Substitutions in a minibinder against a DUF523 domain-containing protein

The target is a DUF523 domain-containing protein from Candidatus Cloacimonadota.

Target sequence: MKEIILVSACLLGLRCCYNECNNTDQLILDLRKKCILIPVCPEQLGGMQTPRPPSFFIKGDGSQTLEGIDNLINDRNENVSSHFRKGSEEALKICRLFNIKTAILKDKSPSCGTHQIYLKEKLTKGMGVTATILKFNGIRVMSENDIRRPDERKN

Starting binder sequence: GRSYEIFKENVKIYEEAYDQLEEEIEEEGGDPEDLKALEAFAELFGAQLDPEDAEYYKEYLRRKRRR

This is the structural model for those sequences.
Amino acid sequence: MKEIILVSACLLGLRCCYNECNNTDQLILDLRKKCILIPVCPEQLGGMQTPRPPSFFIKGDGSQTLEGIDNLINDRNENVSSHFRKGSEEALKICRLFNIKTAILKDKSPSCGTHQIYLKEKLTKGMGVTATILKFNGIRVMSENDIRRPDERKN
Amino acid sequence: GRSYEIFKENVKIYEEAYDQLEEEIEEEGGDPEDLKALEAFAELFGAQLDPEDAEYYKEYLRRKRRR
């Protein structure tokens, strides 16, 4: 059986971003030749609508969220931290269901960021809520840029 | 809300993953635990839908069964 990999759904063409766009990535789509790619959108899994107001951290990153700190708001000043926790837990359940050992997640996302997240309006080193729960549960988390050579990386 | 066309595009992406998983499981002999896991994945997709998308999903399934 081919390896099963969890992938942020927007990278596979799912129109699930807050603004109904996707982030389709052809290099990741090409992995379907060798791997089974399971699309997930942790924000939708957490019960958030599409479209929705964009969300960002007001302090720390996803590790504080998982510790119970309600540090995620949207641009309508609503606290959405519980939605991000629920989505991260559902993503972990999917990983366990299929014995998934690797996830390719959209960087800079408050759910899926692997190296960077937005702290308010500032792009900052840190991990999203889903990226954090998967990593702490032994799953290898990579961004769309981690699968690229340095000269092929997207900004 | 989102349009029915966007919903159809999104469902297709999930169906392609489901179909690929189903094919691989059947090629490996159709292990009952794997088939059970596949069914649970389909239920998780349905459970994450907005109410508006859930209505589109019901109509989508109804049309698909007629093929």

All structures and binding effects described here are predicted by computation, and none is measured in a laboratory.

1. The first mutant carries E24S in the binder's first helix, where the glutamate lies against target M1, K2 and I36. With E24S, predicted binding comes out about equal to that of the starting design, which remains the reference. Serine reaches only M1, and binder Q48 gains a hydrogen bond to the backbone of target C41. The lost contacts seem either minor or compensated.

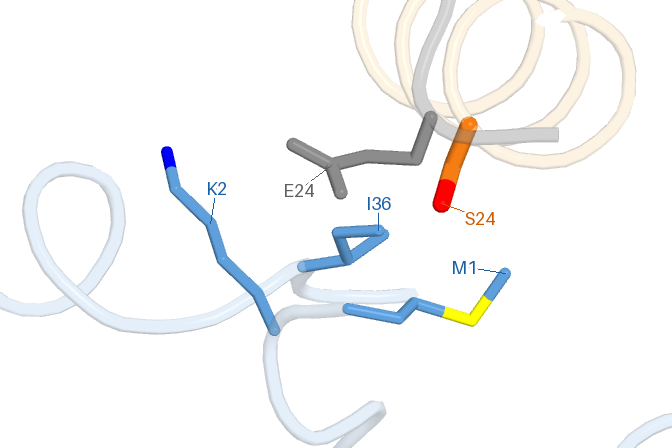
E24S near target M1, K2 and I36, with the old side chain in gray, the new one in orange and target residues in blue. Here and below, any dashes link polar atoms that lie close in one sampled model; only those that persist from model to model count as bonds in the text.

2. Q20E changes a first-helix glutamine that hydrogen-bonds to the backbone of target R32 and rests on target I36. Upon this substitution, the complex is predicted to form about as readily, so the reference stays. Glutamate hardly reaches either residue, which suggests that the glutamine's contacts contribute little.

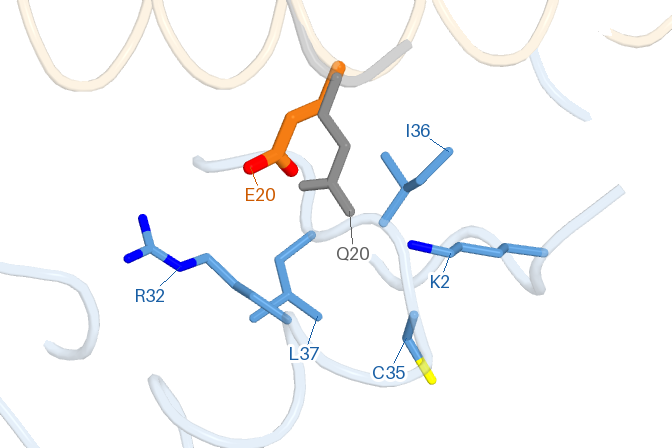
Q20E with target R32, C35 and I36.

3. This mutant combines N10E and A40L. In the first helix, N10 lies against target L14 and R15 and hydrogen-bonds to the R15 backbone; in the second, A40 touches target L97. With both substitutions, the binder is expected to bind less tightly, and neither is kept. The model cannot place this mutant reliably on the target. A lost hydrogen bond or crowding by leucine could be responsible, but their effects cannot be separated.

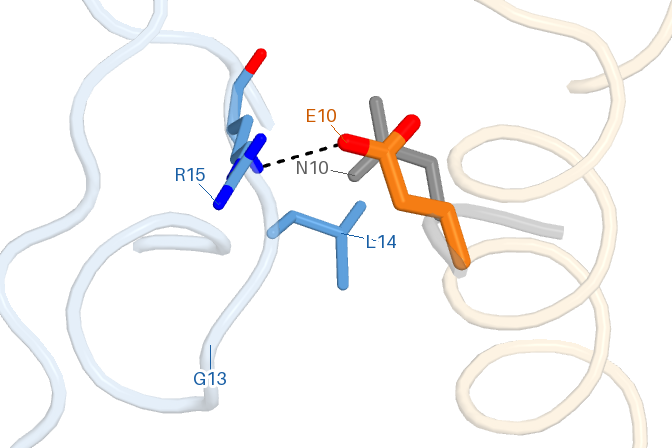
N10E with target G13, L14 and R15.

4. A17F replaces a first-helix alanine whose only partner is target P39. Assuming the binder acquires A17F, the complex is predicted to be more stable, and this mutant becomes the reference. The ring keeps P39 and reaches target L12, R32 and L37. Binder F41 also meets P39, while binder I13, L21 and A37 give up some packing. Phenylalanine probably fills a largely hydrophobic space that alanine leaves open.

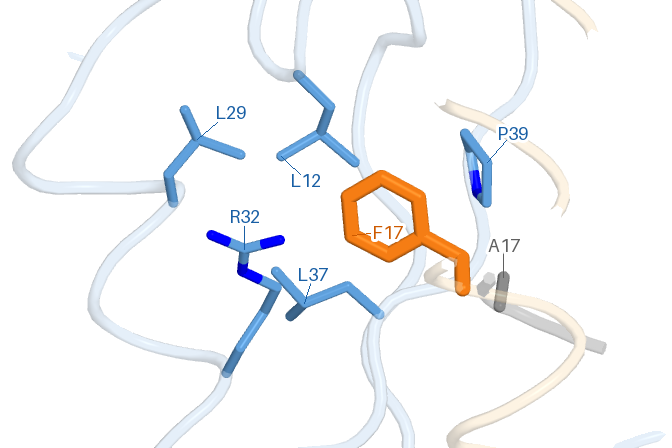
A17F among target L12, L29, R32, L37 and P39.

5. L44M alters a second-helix leucine that sits against target I94. Taken alone, this mutant is predicted to bind about as tightly as the reference, and it is not carried forward. Methionine touches the same I94, so one hydrophobic side chain apparently stands in for the other.

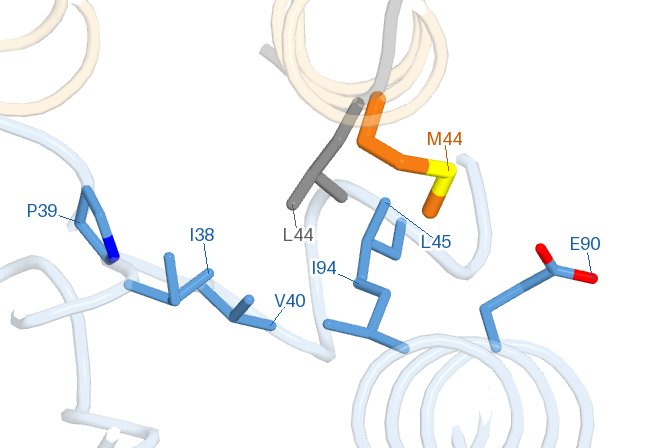
L44M near target V40, L45 and I94.

6. I6E changes a first-helix isoleucine that lies across R15 and E20 in a target loop. With I6E, computed binding comes out weaker than for the reference, which is retained. The glutamate still touches R15 but brings its negative charge close to target E20. Repulsion there probably outweighs any attraction to the arginine.

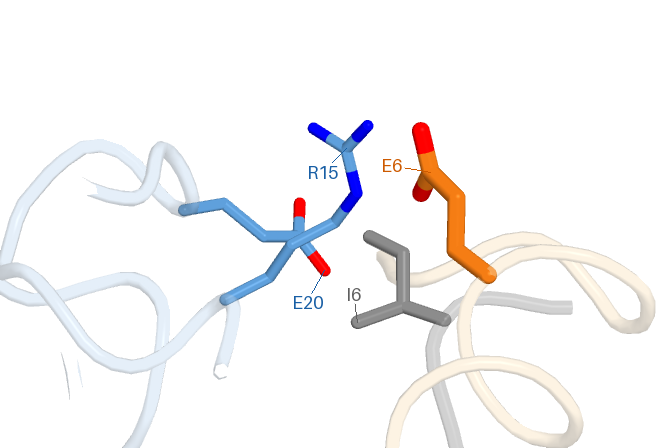
I6E beside target R15 and E20.

7. A37L replaces a second-helix alanine that touches target F98. Upon A37L, the complex is predicted to form more readily, and the new reference carries both A17F and A37L. Leucine has the same partner, so the contacts alone do not explain the gain. Its larger nonpolar surface may cover the aromatic ring more fully.

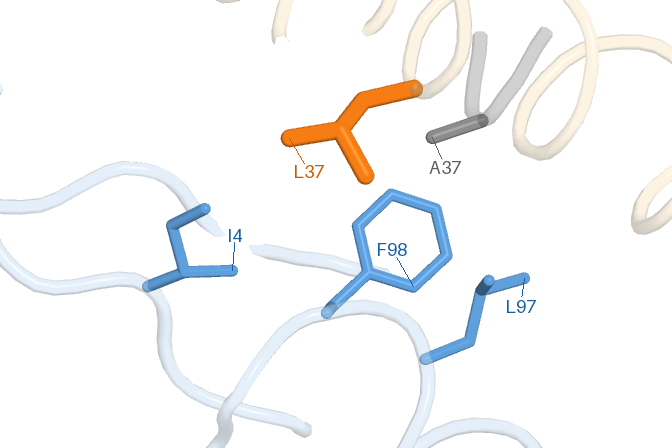
A37L near target I4, L97 and F98.

8. Q48K alters a second-helix glutamine that hydrogen-bonds to the backbone of target C41 and rests against target Q44 and L45. With Q48K, the binder is expected to bind less tightly, and glutamine stays. Lysine keeps only the L45 contact and approaches the positive target K86, while binder R2 loses a salt bridge to target E20. The missing polar bonds and the repulsion are both plausible costs.

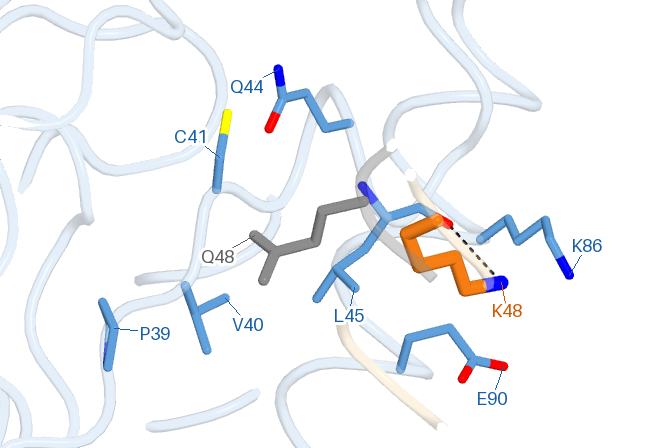
Q48K with target C41, Q44, L45 and K86.

9. E9R reverses the charge of a first-helix glutamate that forms a salt bridge with target R15. Assuming the binder acquires E9R, the modelled complex will be less stable, so the reference is unchanged. The new arginine sits near R15, probably turning attraction into repulsion. Elsewhere, binder F41 gains contact with target F98, and binder Y14 leaves target L14.

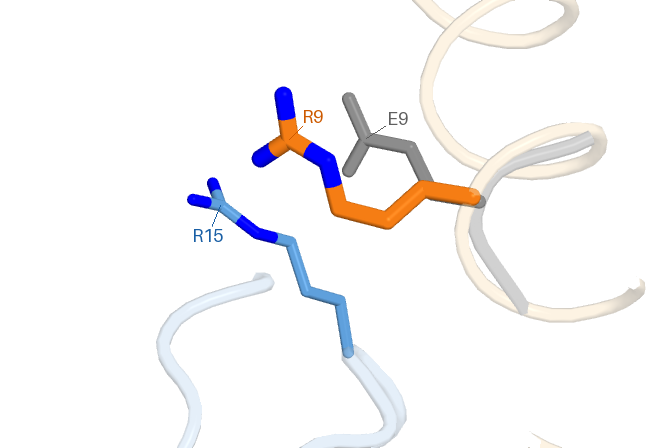
E9R beside target R15.

10. E9L puts a hydrophobic residue in place of that same partner of target R15. Taken alone, this mutant is predicted to bind far less tightly than the reference, and it is dropped. Leucine finds no lasting contact with the target, and the binder shifts position. The salt bridge may help hold the first helix in place.

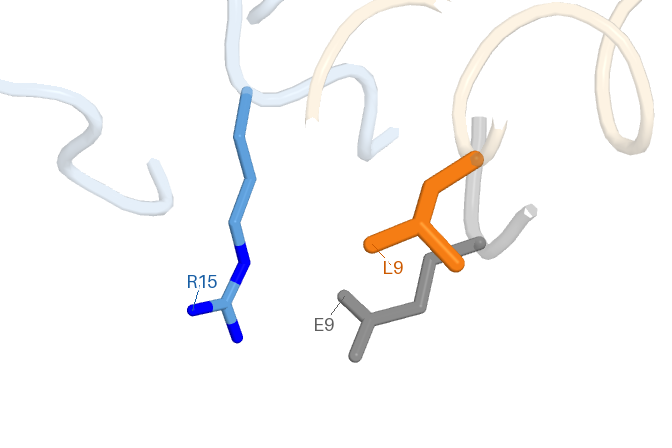
E9L beside target R15.

11. I13L changes a first-helix isoleucine that lies on target G13 and L14. With I13L, predicted binding comes out about equal to that of the reference, which keeps isoleucine. Leucine covers the same residues, suggesting that this stretch of loop accepts either branching pattern.

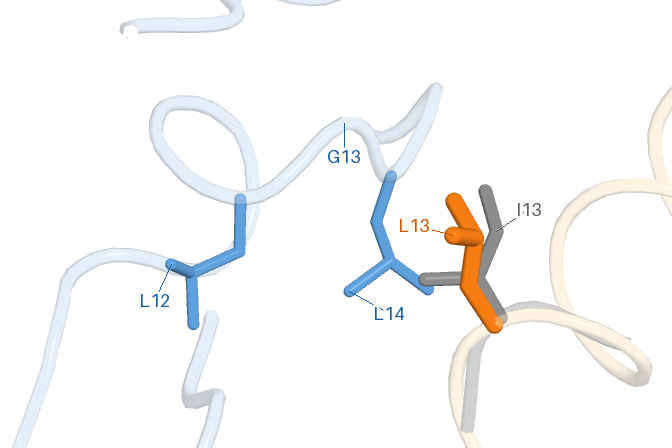
I13L with target L12, G13 and L14.

12. F17T swaps the phenylalanine that contacts target L12, R32, L37 and P39 for threonine. Upon F17T, the complex is predicted to form less readily, and phenylalanine stays. Threonine reaches only P39. Other contacts rearrange: binder E24 pairs with target K2, for example, while binder L21 leaves target I36. Like alanine, threonine is probably too small to fill this site.

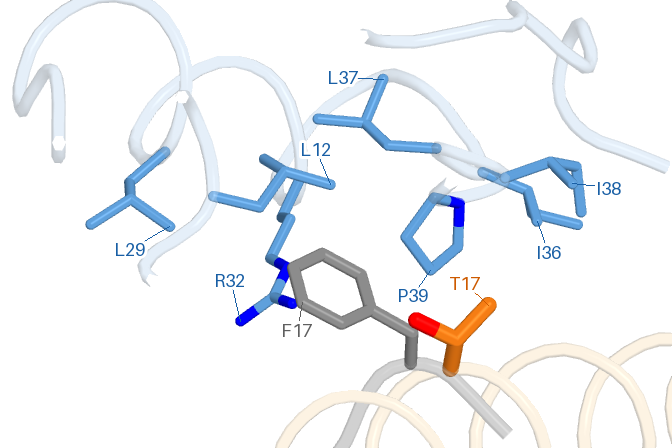
F17T among target L12, R32, L37 and P39.

13. L44M returns in the current reference, where the leucine touches target V40, L45 and I94. With L44M, the binder is expected to bind about as tightly, so leucine is retained. Methionine keeps V40 and I94 and trades L45 for target I38. This hydrophobic patch seems to tolerate either shape.

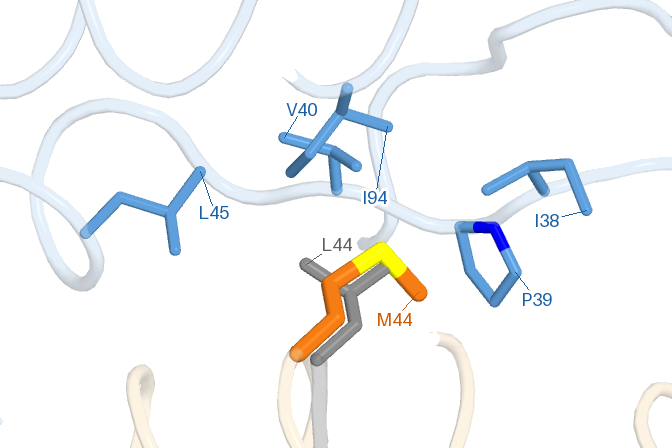
L44M with target I38, V40, L45 and I94.

14. This mutant combines F41S and D50F. Binder F41, in the second helix, lies on target I38 and P39, and binder D50, in a loop, touches target Q49. Assuming the binder acquires both, the complex is predicted to be less stable, and neither is kept. Serine touches only target F98, while the new phenylalanine meets target Q49 and T50. Binder F45 reaches target P39, and binder Q48 loses target Q44. Removing a ring from the hydrophobic strand is a plausible cost, but neither substitution is tested alone.

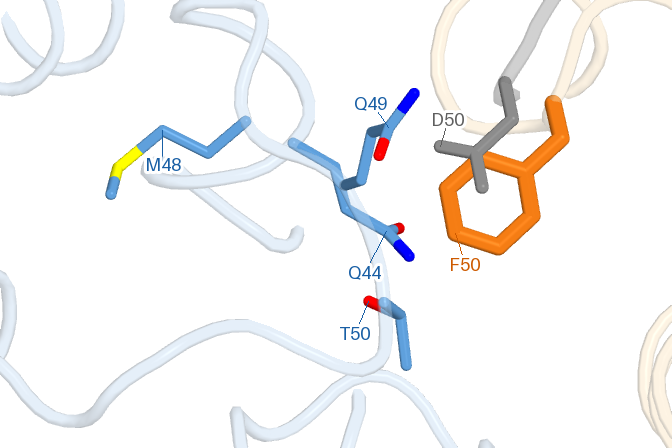
D50F near target Q44, M48, Q49 and T50.

15. E9A trims the glutamate that pairs with target R15 to a methyl side chain. Taken alone, this mutant is predicted to bind less tightly than the reference, and it is set aside. Alanine makes no persistent target contact. Arginine, leucine and alanine all weaken predicted binding here, pointing to a need for negative charge, although the contacts do not explain why leucine costs the most.

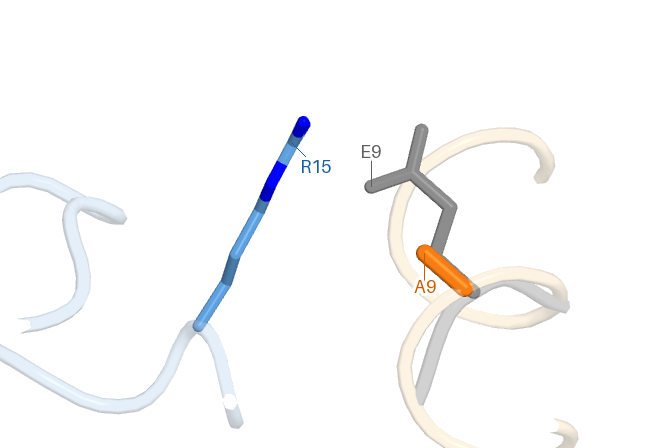
E9A beside target R15.

16. D50S changes the loop aspartate that touches target Q49. With D50S, computed binding comes out about equal to that of the reference, which stands. Serine only grazes Q49, so neither that contact nor the aspartate's charge appears to matter much.

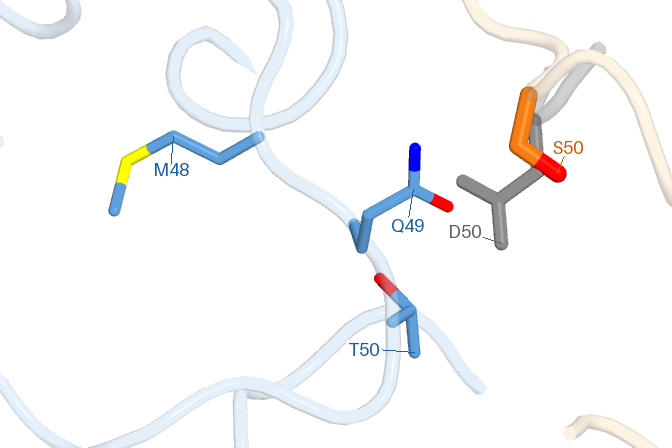
D50S near target M48, Q49 and T50.

17. N10T replaces the asparagine that rests on target L14 and hydrogen-bonds to the backbone of target R15. Upon N10T, the complex is predicted to form far less readily, and asparagine stays. The binder adopts a different pose, in which threonine bonds to the backbone of target L37. The asparagine's amide probably helps set the binder's position, a role that would also fit the result for the double mutant containing N10E.

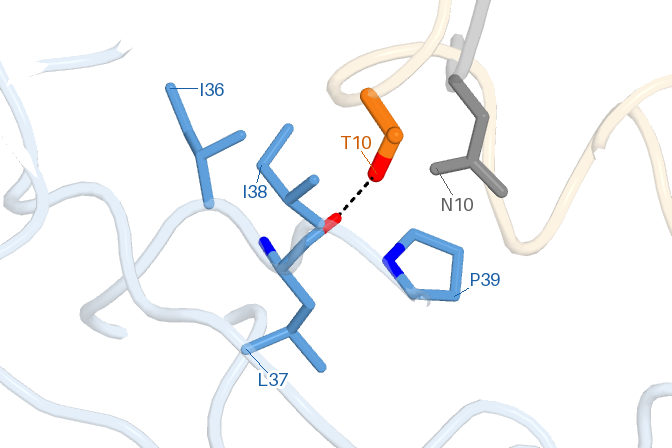
N10T near target I36, L37, I38 and P39, with the old binder superimposed on the new pose.

18. Y14Q and Q20D both fall in the first helix. Binder Y14 lies on target L14 and P39 and hydrogen-bonds to the P39 backbone, while binder Q20 touches target R32. With both substitutions, the binder is expected to bind more tightly, and this mutant becomes the reference. Q14 only brushes L14, but D20 forms a salt bridge with R32. Binder E16 gains a backbone hydrogen bond with R32, and binder F17 and L37 reach target L29 and L97, respectively. The new charge pair may help, though neither substitution is isolated and Q20E was neutral in the starting design.

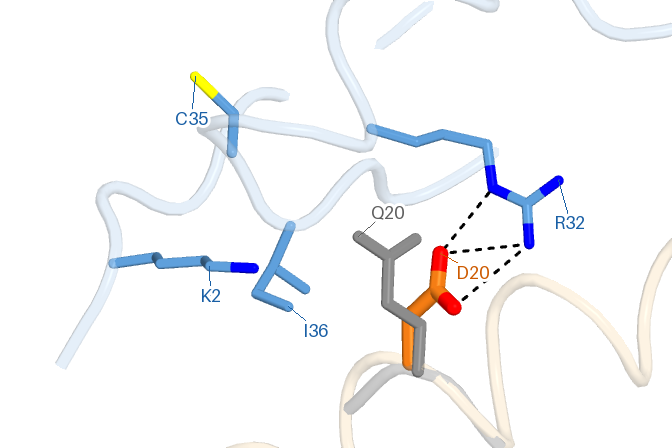
Q20D with target K2, R32, C35 and I36.

The best design carries Y14Q, A17F, Q20D and A37L. It is predicted to bind far better than the starting design, and its interface is modelled with confidence.

Final binder sequence: GRSYEIFKENVKIQEEFYDDLEEEIEEEGGDPEDLKLLEAFAELFGAQLDPEDAEYYKEYLRRKRRR

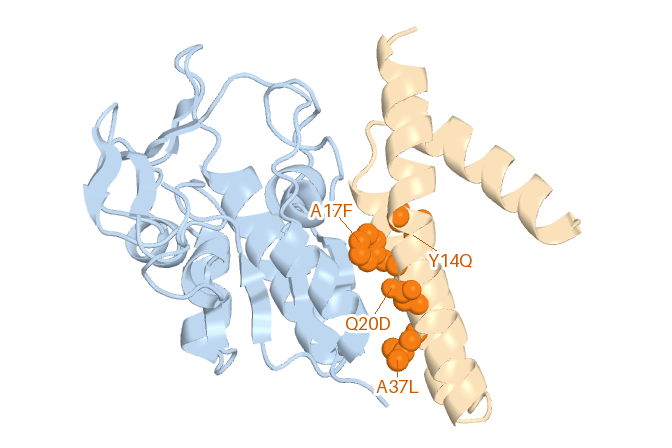
The final complex, with the target in pale blue, the binder in pale orange and the side chains that differ from the start as orange spheres.

Against this target, the predictions favor hydrophobic bulk at two binder positions: phenylalanine at 17, among target L12, L29, R32, L37 and P39, and leucine at 37, against target L97 and F98. They also favor keeping binder F41 on target I38 and P39, although that evidence comes from a double mutant. Binder position 13 accepts isoleucine or leucine, and 44 accepts leucine or methionine.

The favored polar anchors on the binder are E9, paired with target R15, and the amides N10 and Q48, bonded to the backbones of target R15 and C41. An aspartate at binder position 20 suits target R32, with support only in combination with Y14Q. Binder positions 24 and 50 tolerate serine. The predictions argue against shrinking binder F17, replacing binder E9 or N10, and bringing like charges together, as with glutamate at binder position 6 near target E20 or lysine at 48 near target K86.